# Mutations at a nanobody's interface with ENPP4

The surface that this nanobody covered on its target, human ENPP4 (UniProt Q9Y6X5), was built mostly from loops and strands, with charged side chains scattered among aromatic and aliphatic ones. All structures and binding effects described here were predicted by computation, and none was measured.

Target sequence: LPPKLLLVSFDGFRADYLKNYEFPHLQNFIKEGVLVEHVKNVFITKTFPNHYSIVTGLYEESHGIVANSMYDAVTKKHFSDSNDKDPFWWNEAVPIWVTNQLQENRSSAAAMWPGTDVPIHDTISSYFMNYNSSVSFEERLNNITMWLNNSNPPVTFATLYWEEPDASGHKYGPEDKENMSRVLKKIDDLIGDLVQRLKMLGLWENLNVIITSDHGMTQCSQDRLINLDSCIDHSYYTLIDLSPVAAILPKINRTEVYNKLKNCSPHMNVYLKEDIPNRFYYQHNDRIQPIILVADEGWTIVLNESSQKLGDHGYDNSLPSMHPFLAAHGPAFHKGYKHSTINIVDIYPMMCHILGLKPHPNNGTFGHTKCLLVDQWCI

Starting binder: EVQLVESGGGVVQPGRSLRLSCAASGFTFSRWAMHWVRQAPGKGLEWIGSIWADDATHYNPSLKSLVTISRDDSTNTLYLQMNSLRAEDTAIYYCAAHVWQEAHTSSFQKWGKGTLVTVSS

Predicted complex (target, then binder):
Amino acid sequence: LPPKLLLVSFDGFRADYLKNYEFPHLQNFIKEGVLVEHVKNVFITKTFPNHYSIVTGLYEESHGIVANSMYDAVTKKHFSDSNDKDPFWWNEAVPIWVTNQLQENRSSAAAMWPGTDVPIHDTISSYFMNYNSSVSFEERLNNITMWLNNSNPPVTFATLYWEEPDASGHKYGPEDKENMSRVLKKIDDLIGDLVQRLKMLGLWENLNVIITSDHGMTQCSQDRLINLDSCIDHSYYTLIDLSPVAAILPKINRTEVYNKLKNCSPHMNVYLKEDIPNRFYYQHNDRIQPIILVADEGWTIVLNESSQKLGDHGYDNSLPSMHPFLAAHGPAFHKGYKHSTINIVDIYPMMCHILGLKPHPNNGTFGHTKCLLVDQWCI
Amino acid sequence: EVQLVESGGGVVQPGRSLRLSCAASGFTFSRWAMHWVRQAPGKGLEWIGSIWADDATHYNPSLKSLVTISRDDSTNTLYLQMNSLRAEDTAIYYCAAHVWQEAHTSSFQKWGKGTLVTVSS
């Protein structure tokens, strides 16, 4: 029988929430499986890019989903949450559910994971839900477990996405202990429901489950604003994305726009595309704009007309506040093992190994995750 | 004060066409992406399409052949042309503008109050 894998993401689950809040159900999951305490995600530390990096093993410049809001100058196309279904955006890479589904006698299922309701390379997940944030976790879980249990050909790879704690992190900020404690308790209860449902359906013993996230969250403040309208007239550029990484398409000479921006704030770095630090792996794609602005942690780039969130993400991927965690349980994984750090791109080759799939060329290193797996020599 | 005011709704017979307008004020209309969204009775919000500051248009694939979105920056007006209307097109139609949003958070920054379109014989 082919091995089965369920990949679960709780959006915006900052790694240090695990040590700062109570998670009895998640801790039991970890105790019988593995934990990676920090996952170093890709820059920019936003939702669509990092979810696609998990399932492709690629940096954003290579898979083409370089932000939650994008512009492609060659085709004149705009990407946003309202029009993210055009395969054009997603076709620069092959996600694992496509590779899995193309194997003989296998199918893939998805409950809301970014990109799974799009036909990528003319292939859409065999079972999927059209994205709708009002659909409950229970309904998403019911669909996923039904497909894992009753499909022909069998579902061997499934994804499940949930919007919290990201939504609440933006609303309250990660420092609001009262509200975040309530939110995180609800998430732990959902994890408990997930495990219990898998046990009741007879799936638990033979299913590999990964619980992870795309990024963390940092606190914002009215005292830490960078007003872009105060630095440059809006007529000189087209704004493709705003905060904390602004994407600037000059309408006049690029050097003139750069010079107007470079001294705007000591709390913001201004990069010409060719000067973006190499450690970001964020340069070699036409969807990355000629100028980007990168705010310091906890600083918000605003316009006169825009509102502020109390928590945000998207900052430098070296920041621990931007890092999620990874926990896993199942026949492929050790029990009771803790690992300090992996790169988010390492998850893809590990998943390919578990599923017996040949990975496409990618940026992950299988060796970084070998110690999590029972079938690998570690040490 | 930012305002978006839809107009042009009403009762229309099936098979006919209708043009909705959205008058914008209180912001720099020409720099913002603009959207049309509708909500049928008892249903969730359905995105119809978007038009960007450079006049690029994107449409819900299920509606693409039936609708056209345009903008006139000189009058700060957004338009929705709908053709071959059917009873299932009965809905409240909203215009919206947004600056930037998180993935999977359909948070348009500015919303109109909506205009009702009823397709009925």

Residues are numbered sequentially along each chain, without an antibody numbering scheme. Each variant was built on and compared with the current lead, initially the starting binder.

## W52Q

Taken alone, W52Q was predicted to weaken binding. In the binder's CDR2 loop, Trp52 had rested against target His78 and Ser80, whereas the glutamine variant could not be placed reliably. A flexible amide probably made a poor substitute for the broad indole ring, and tryptophan stayed.

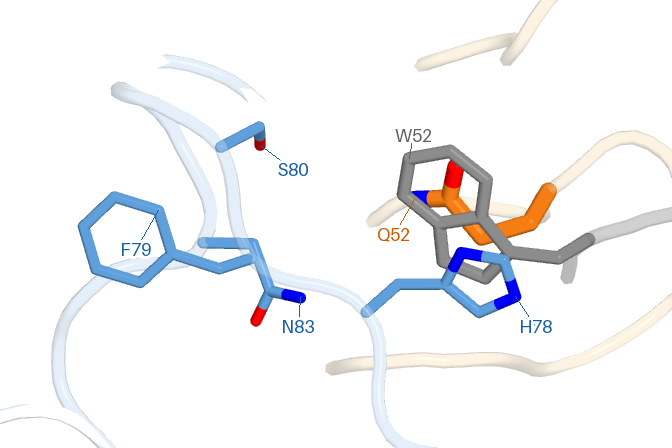
W52Q beside target His78, Phe79, Ser80 and Asn83, with the old side chain gray, the new one orange and target residues blue. The close-ups each come from a single predicted structure, whose polar contacts are dashed; the discussion ignores those that don't recur across predictions.

## H58W

With H58W, predicted affinity diminished. His58 in CDR2 had lain against target His78 and Asn83, hydrogen bonding to the former's backbone and to the latter. Tryptophan left the binding arrangement uncertain, perhaps because its fused rings were too bulky here, and it was dropped.

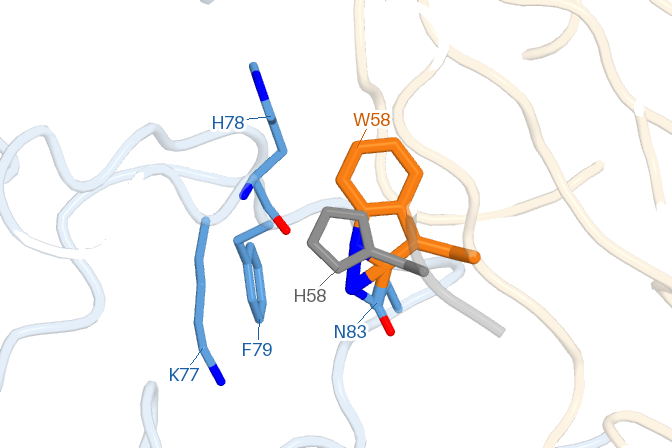
H58W with target Lys77, His78, Phe79 and Asn83.

## H104W

With H104W present, the binder's hold was expected to loosen. His104 in CDR3 had nestled among target Phe48, Pro114, Tyr131 and Tyr161, its backbone hydrogen bonding to Asp81 and Tyr131. No dependable model of the new complex emerged, so a poorer fit for the larger ring was only an inference. The current lead stood.

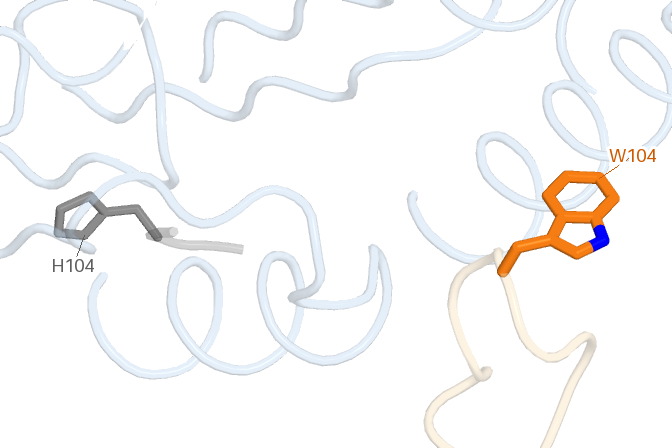
H104W, with the old binder superimposed on the new pose.

## H58Y

Predicted binding improved greatly after H58Y. Binder Tyr58 kept the hydrogen bond to the backbone of target His78 and the packing against His78 and Asn83, but lost the hydrogen bond to Asn83. Elsewhere, binder His104 gained a hydrogen bond to target Tyr161, while binder Trp32 and Trp47 lost packing contacts.

These changes did not readily explain so large a gain. Tyrosine's ring may simply have fitted better than either the smaller histidine or the wider tryptophan. This variant became the current lead.

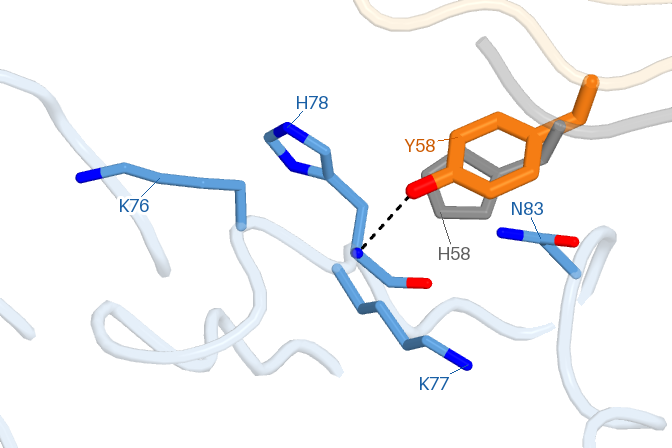
H58Y with target Lys76, Lys77, His78 and Asn83.

## H98L

H98L was predicted to disfavor complex formation. His98 in CDR3 had only grazed target Ser80 and Ser82, and leucine grazed Ser80 alone. Binder Gln101, His104 and Phe108 lost contacts with target Asp81, Tyr161 and Ser82 respectively, although binder Trp32 gained contacts with target Leu303 and Glu305. The histidine may have helped shape its loop, and it was retained.

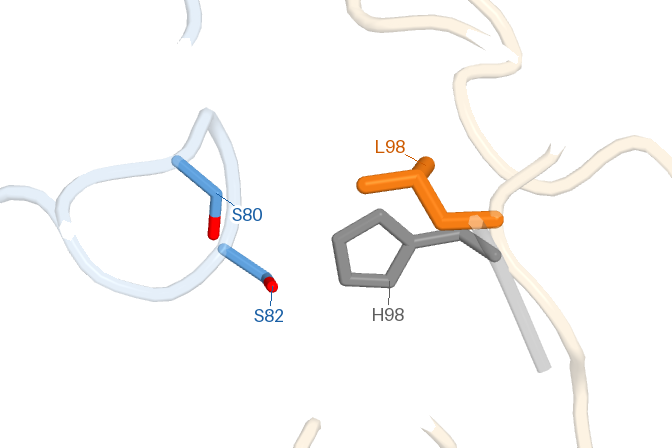
H98L with target Ser80 and Ser82.

## W32I

On its own, W32I was predicted to leave binding about as tight as in the current lead. Trp32 in CDR1 had merely brushed target Glu305, and isoleucine made no lasting contact, suggesting that the large ring had contributed little. Farther away, binder Trp100 gained contacts while binder Glu102 lost its salt bridge to target Lys46. The mutation was not kept.

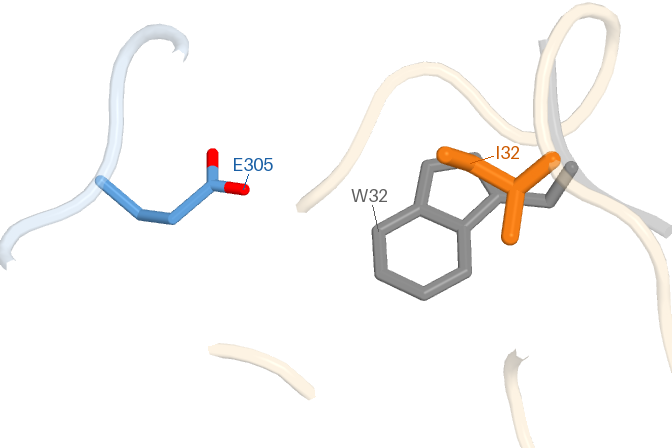
W32I with target Glu305.

## W32Y

With W32Y, predicted affinity improved over the current lead. Binder Tyr32 formed a hydrogen bond to target Glu305, which tryptophan had only skimmed. A phenolic hydroxyl is a good donor to a carboxylate, and isoleucine has no equivalent, which plausibly explained their different outcomes. New packing of binder Trp100 against target Leu239 and Asp241 may also have helped. W32Y was carried forward alongside H58Y.

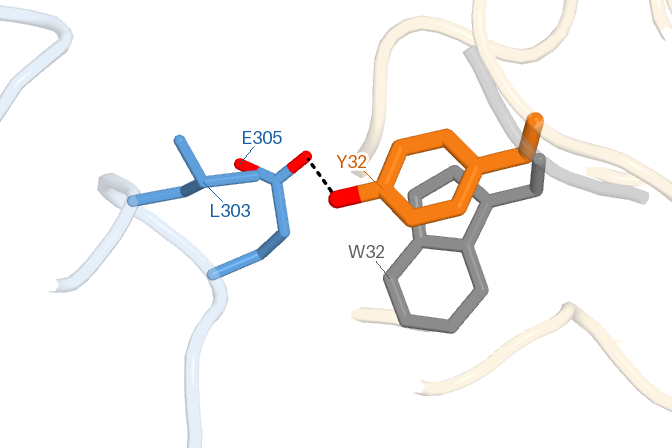
W32Y with target Leu303 and Glu305.

## W52H, D54L, H98Q and E102W

With W52H, D54L, H98Q and E102W present, the binder's hold was expected to loosen sharply. Binder Trp52 and Asp54 had both engaged target His78, while binder His98 made little contact. Glu102 in CDR3 had formed salt bridges with target Lys46 and Lys309.

The variant had no trustworthy pose. Replacing two interacting carboxylates with hydrophobic groups was a plausible cost, but no single mutation could be blamed. All four were discarded.

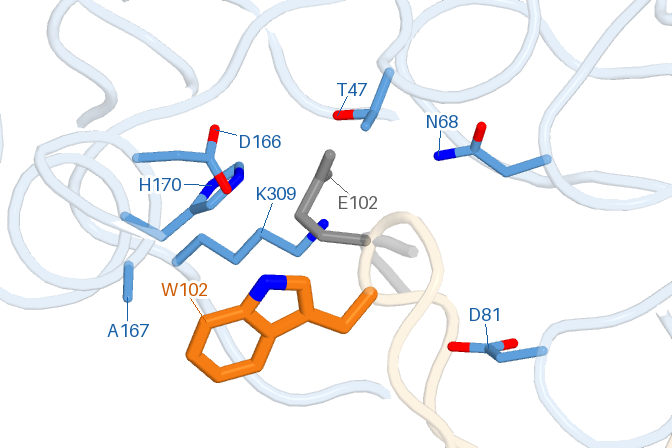
E102W with target residues including Asn68, Asp166, His170 and Lys309.

## W52Q, Q101A, E102H and T105K

Modelled binding deteriorated severely after W52Q, Q101A, E102H and T105K. Binder Gln101 and Thr105 had made only glancing contacts, but the set also removed the charge of binder Glu102 and repeated W52Q, already unfavorable in the starting binder. The complex was too uncertain for new contacts to be read, and the current lead remained.

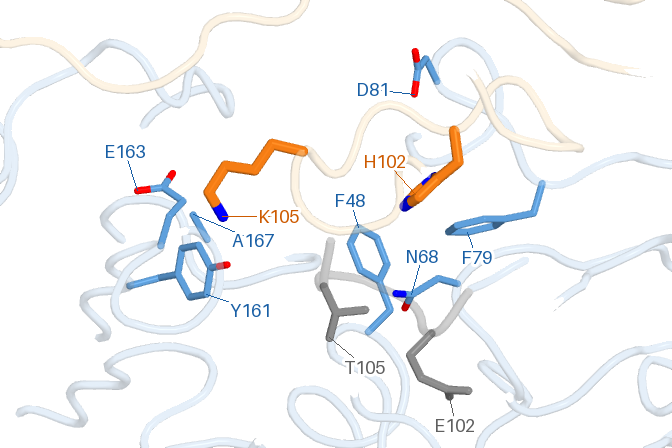
E102H and T105K, with the old binder overlaid on the new pose, near target residues including Phe48, Asn68, Asp81 and Glu163.

## R31M, Y32H, Q101S and S107R

Together, R31M, Y32H, Q101S and S107R were predicted to disfavor complex formation strongly. Binder Met31 still packed against target His234 and Leu303 but lacked arginine's salt bridge to Asp229. Binder His32 lost tyrosine's hydrogen bond to target Glu305.

In CDR3, Ser101 gained a backbone hydrogen bond with target Gln308, and binder Arg107 gained packing and a salt bridge to target Asp84. The pose also shifted. The CDR1 losses may have outweighed these additions, though their effects could not be separated. None of the mutations was kept.

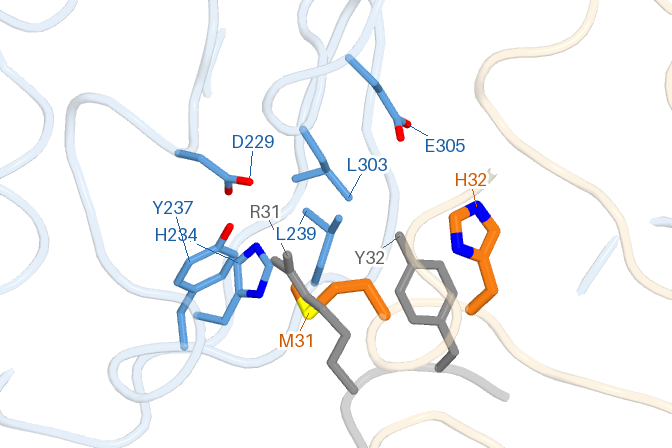
R31M and Y32H with target Asp229, His234, Tyr237, Leu239, Leu303 and Glu305.

## A53H, Q101G, H104R and K110Y

Taken together, A53H, Q101G, H104R and K110Y were predicted to tighten binding. Like the histidine before it, binder Arg104 lay against target Phe48 and Tyr131, but it added packing against Tyr161 and salt bridges to Asp81 and Asp84. Arginine's long chain and positive tip seemed suited to an aromatic pocket edged with acids.

The other three positions had previously made little or no contact. Now binder His53 met target Thr238, the backbone of binder Gly101 hydrogen bonded to target Asn68 and Asp241, and binder Tyr110 leaned on target Glu305 and bonded to its backbone. Credit belonged to the group, and all four entered the current lead.

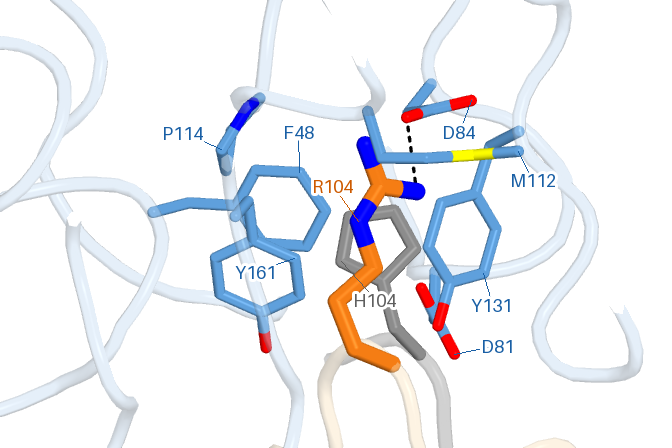
H104R with target residues including Phe48, Asp81, Asp84, Tyr131 and Tyr161.

## Y58T, R104W and T105H

With Y58T, R104W and T105H, predicted affinity fell far below that of the current lead. Binder Thr58 still touched target Asn83 but lost both interactions with His78. Binder Trp104 packed more widely than arginine, yet gave up both salt bridges. Binder His105, replacing a threonine that had scarcely reached target Asp81, engaged target Glu163, Asp166 and Ala167.

The added contacts apparently could not repay the losses. That reading agreed with earlier results at binder positions 58 and 104, without isolating either. The set was rejected.

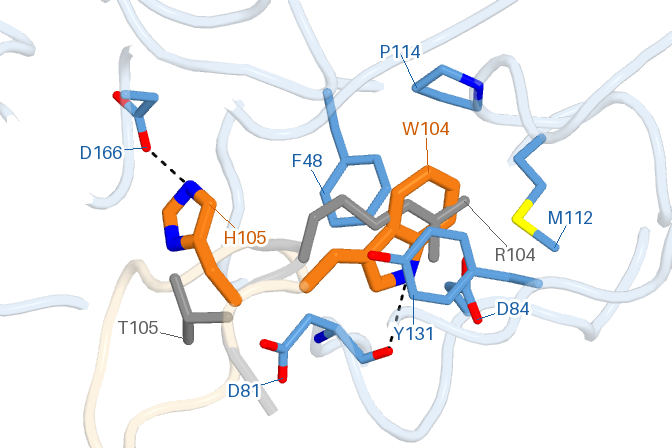
R104W and T105H with target residues including Phe48, Asp81, Asp84, Tyr131 and Asp166.

## W100F

With W100F present, the binder's hold was expected to loosen slightly. In CDR3, phenylalanine preserved tryptophan's packing along target Leu239 to Leu242, but lost the contact with Leu303 and the hydrogen bond to the Leu239 backbone. Several CDR1 contacts with target Glu305 also disappeared. The small penalty suggested that aromatic packing did most of the work here, with the indole NH perhaps adding a little. Tryptophan stayed.

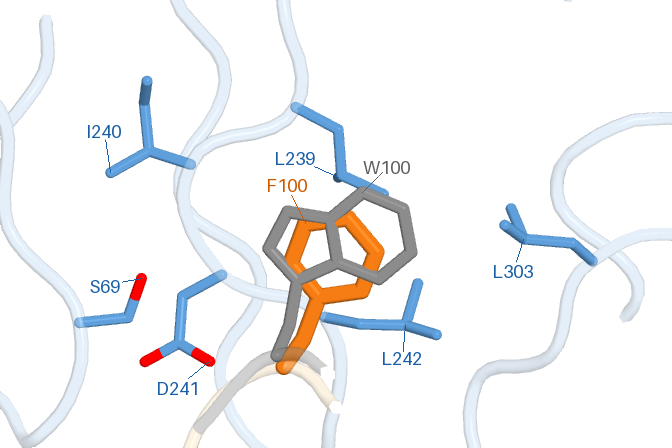
W100F with target Ser69, Leu239, Ile240, Asp241, Leu242 and Leu303.

## Y110T

Computed binding remained comparable after Y110T. Threonine at this CDR3 position gave up both of tyrosine's interactions with target Glu305, while binder Val2 came into contact with that glutamate. The tyrosine's contacts were apparently dispensable or compensated, a reminder that a modelled hydrogen bond need not add affinity. The current lead was unchanged.

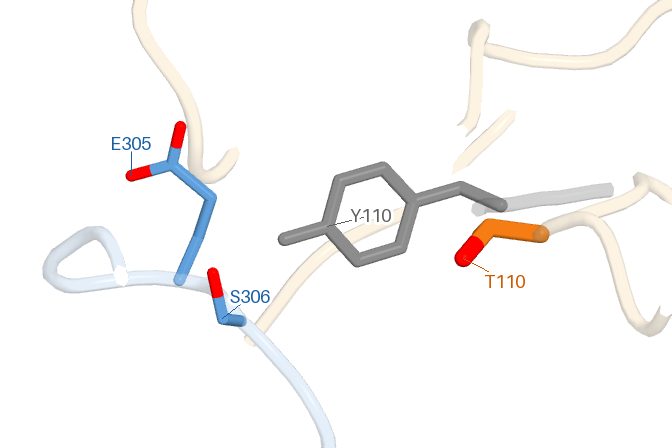
Y110T with target Glu305 and Ser306.

## The final design

The best design overall carried W32Y, A53H, H58Y, Q101G, H104R and K110Y, and was predicted to bind far better than the start.

Final binder: EVQLVESGGGVVQPGRSLRLSCAASGFTFSRYAMHWVRQAPGKGLEWIGSIWHDDATYYNPSLKSLVTISRDDSTNTLYLQMNSLRAEDTAIYYCAAHVWGEARTSSFQYWGKGTLVTVSS

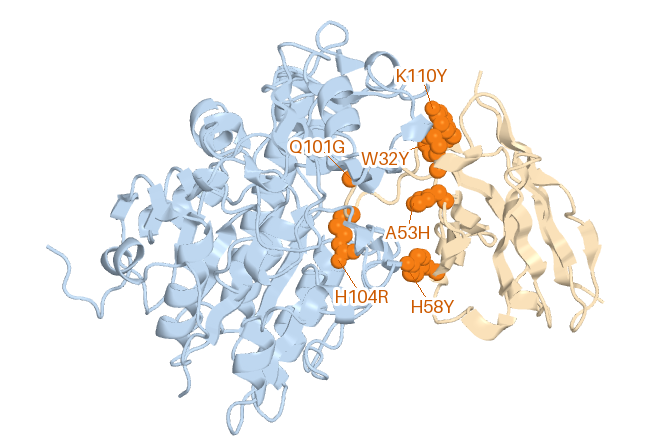
The final complex, with the target pale blue, the binder pale orange and side chains that differ from the start as orange spheres.

## What the target wanted from a binder

The clearest predicted preferences were for tyrosine at binder position 58, against target His78, and at binder position 32, hydrogen bonding to target Glu305. The predictions also favored binder Trp52 over glutamine and, narrowly, binder Trp100 over phenylalanine.

Evidence from grouped mutations was less direct but favored complementary charges: binder Arg31 facing target Asp229, binder Glu102 facing target Lys309, and binder Arg104 facing target Asp81 and Asp84. Binder His53 and Gly101 were supported only as part of a group, and position 110 tolerated a smaller side chain.

The predictions argued against tryptophan at binder positions 58 and 104, leucine at 98, and combinations that traded salt bridges for hydrophobic bulk.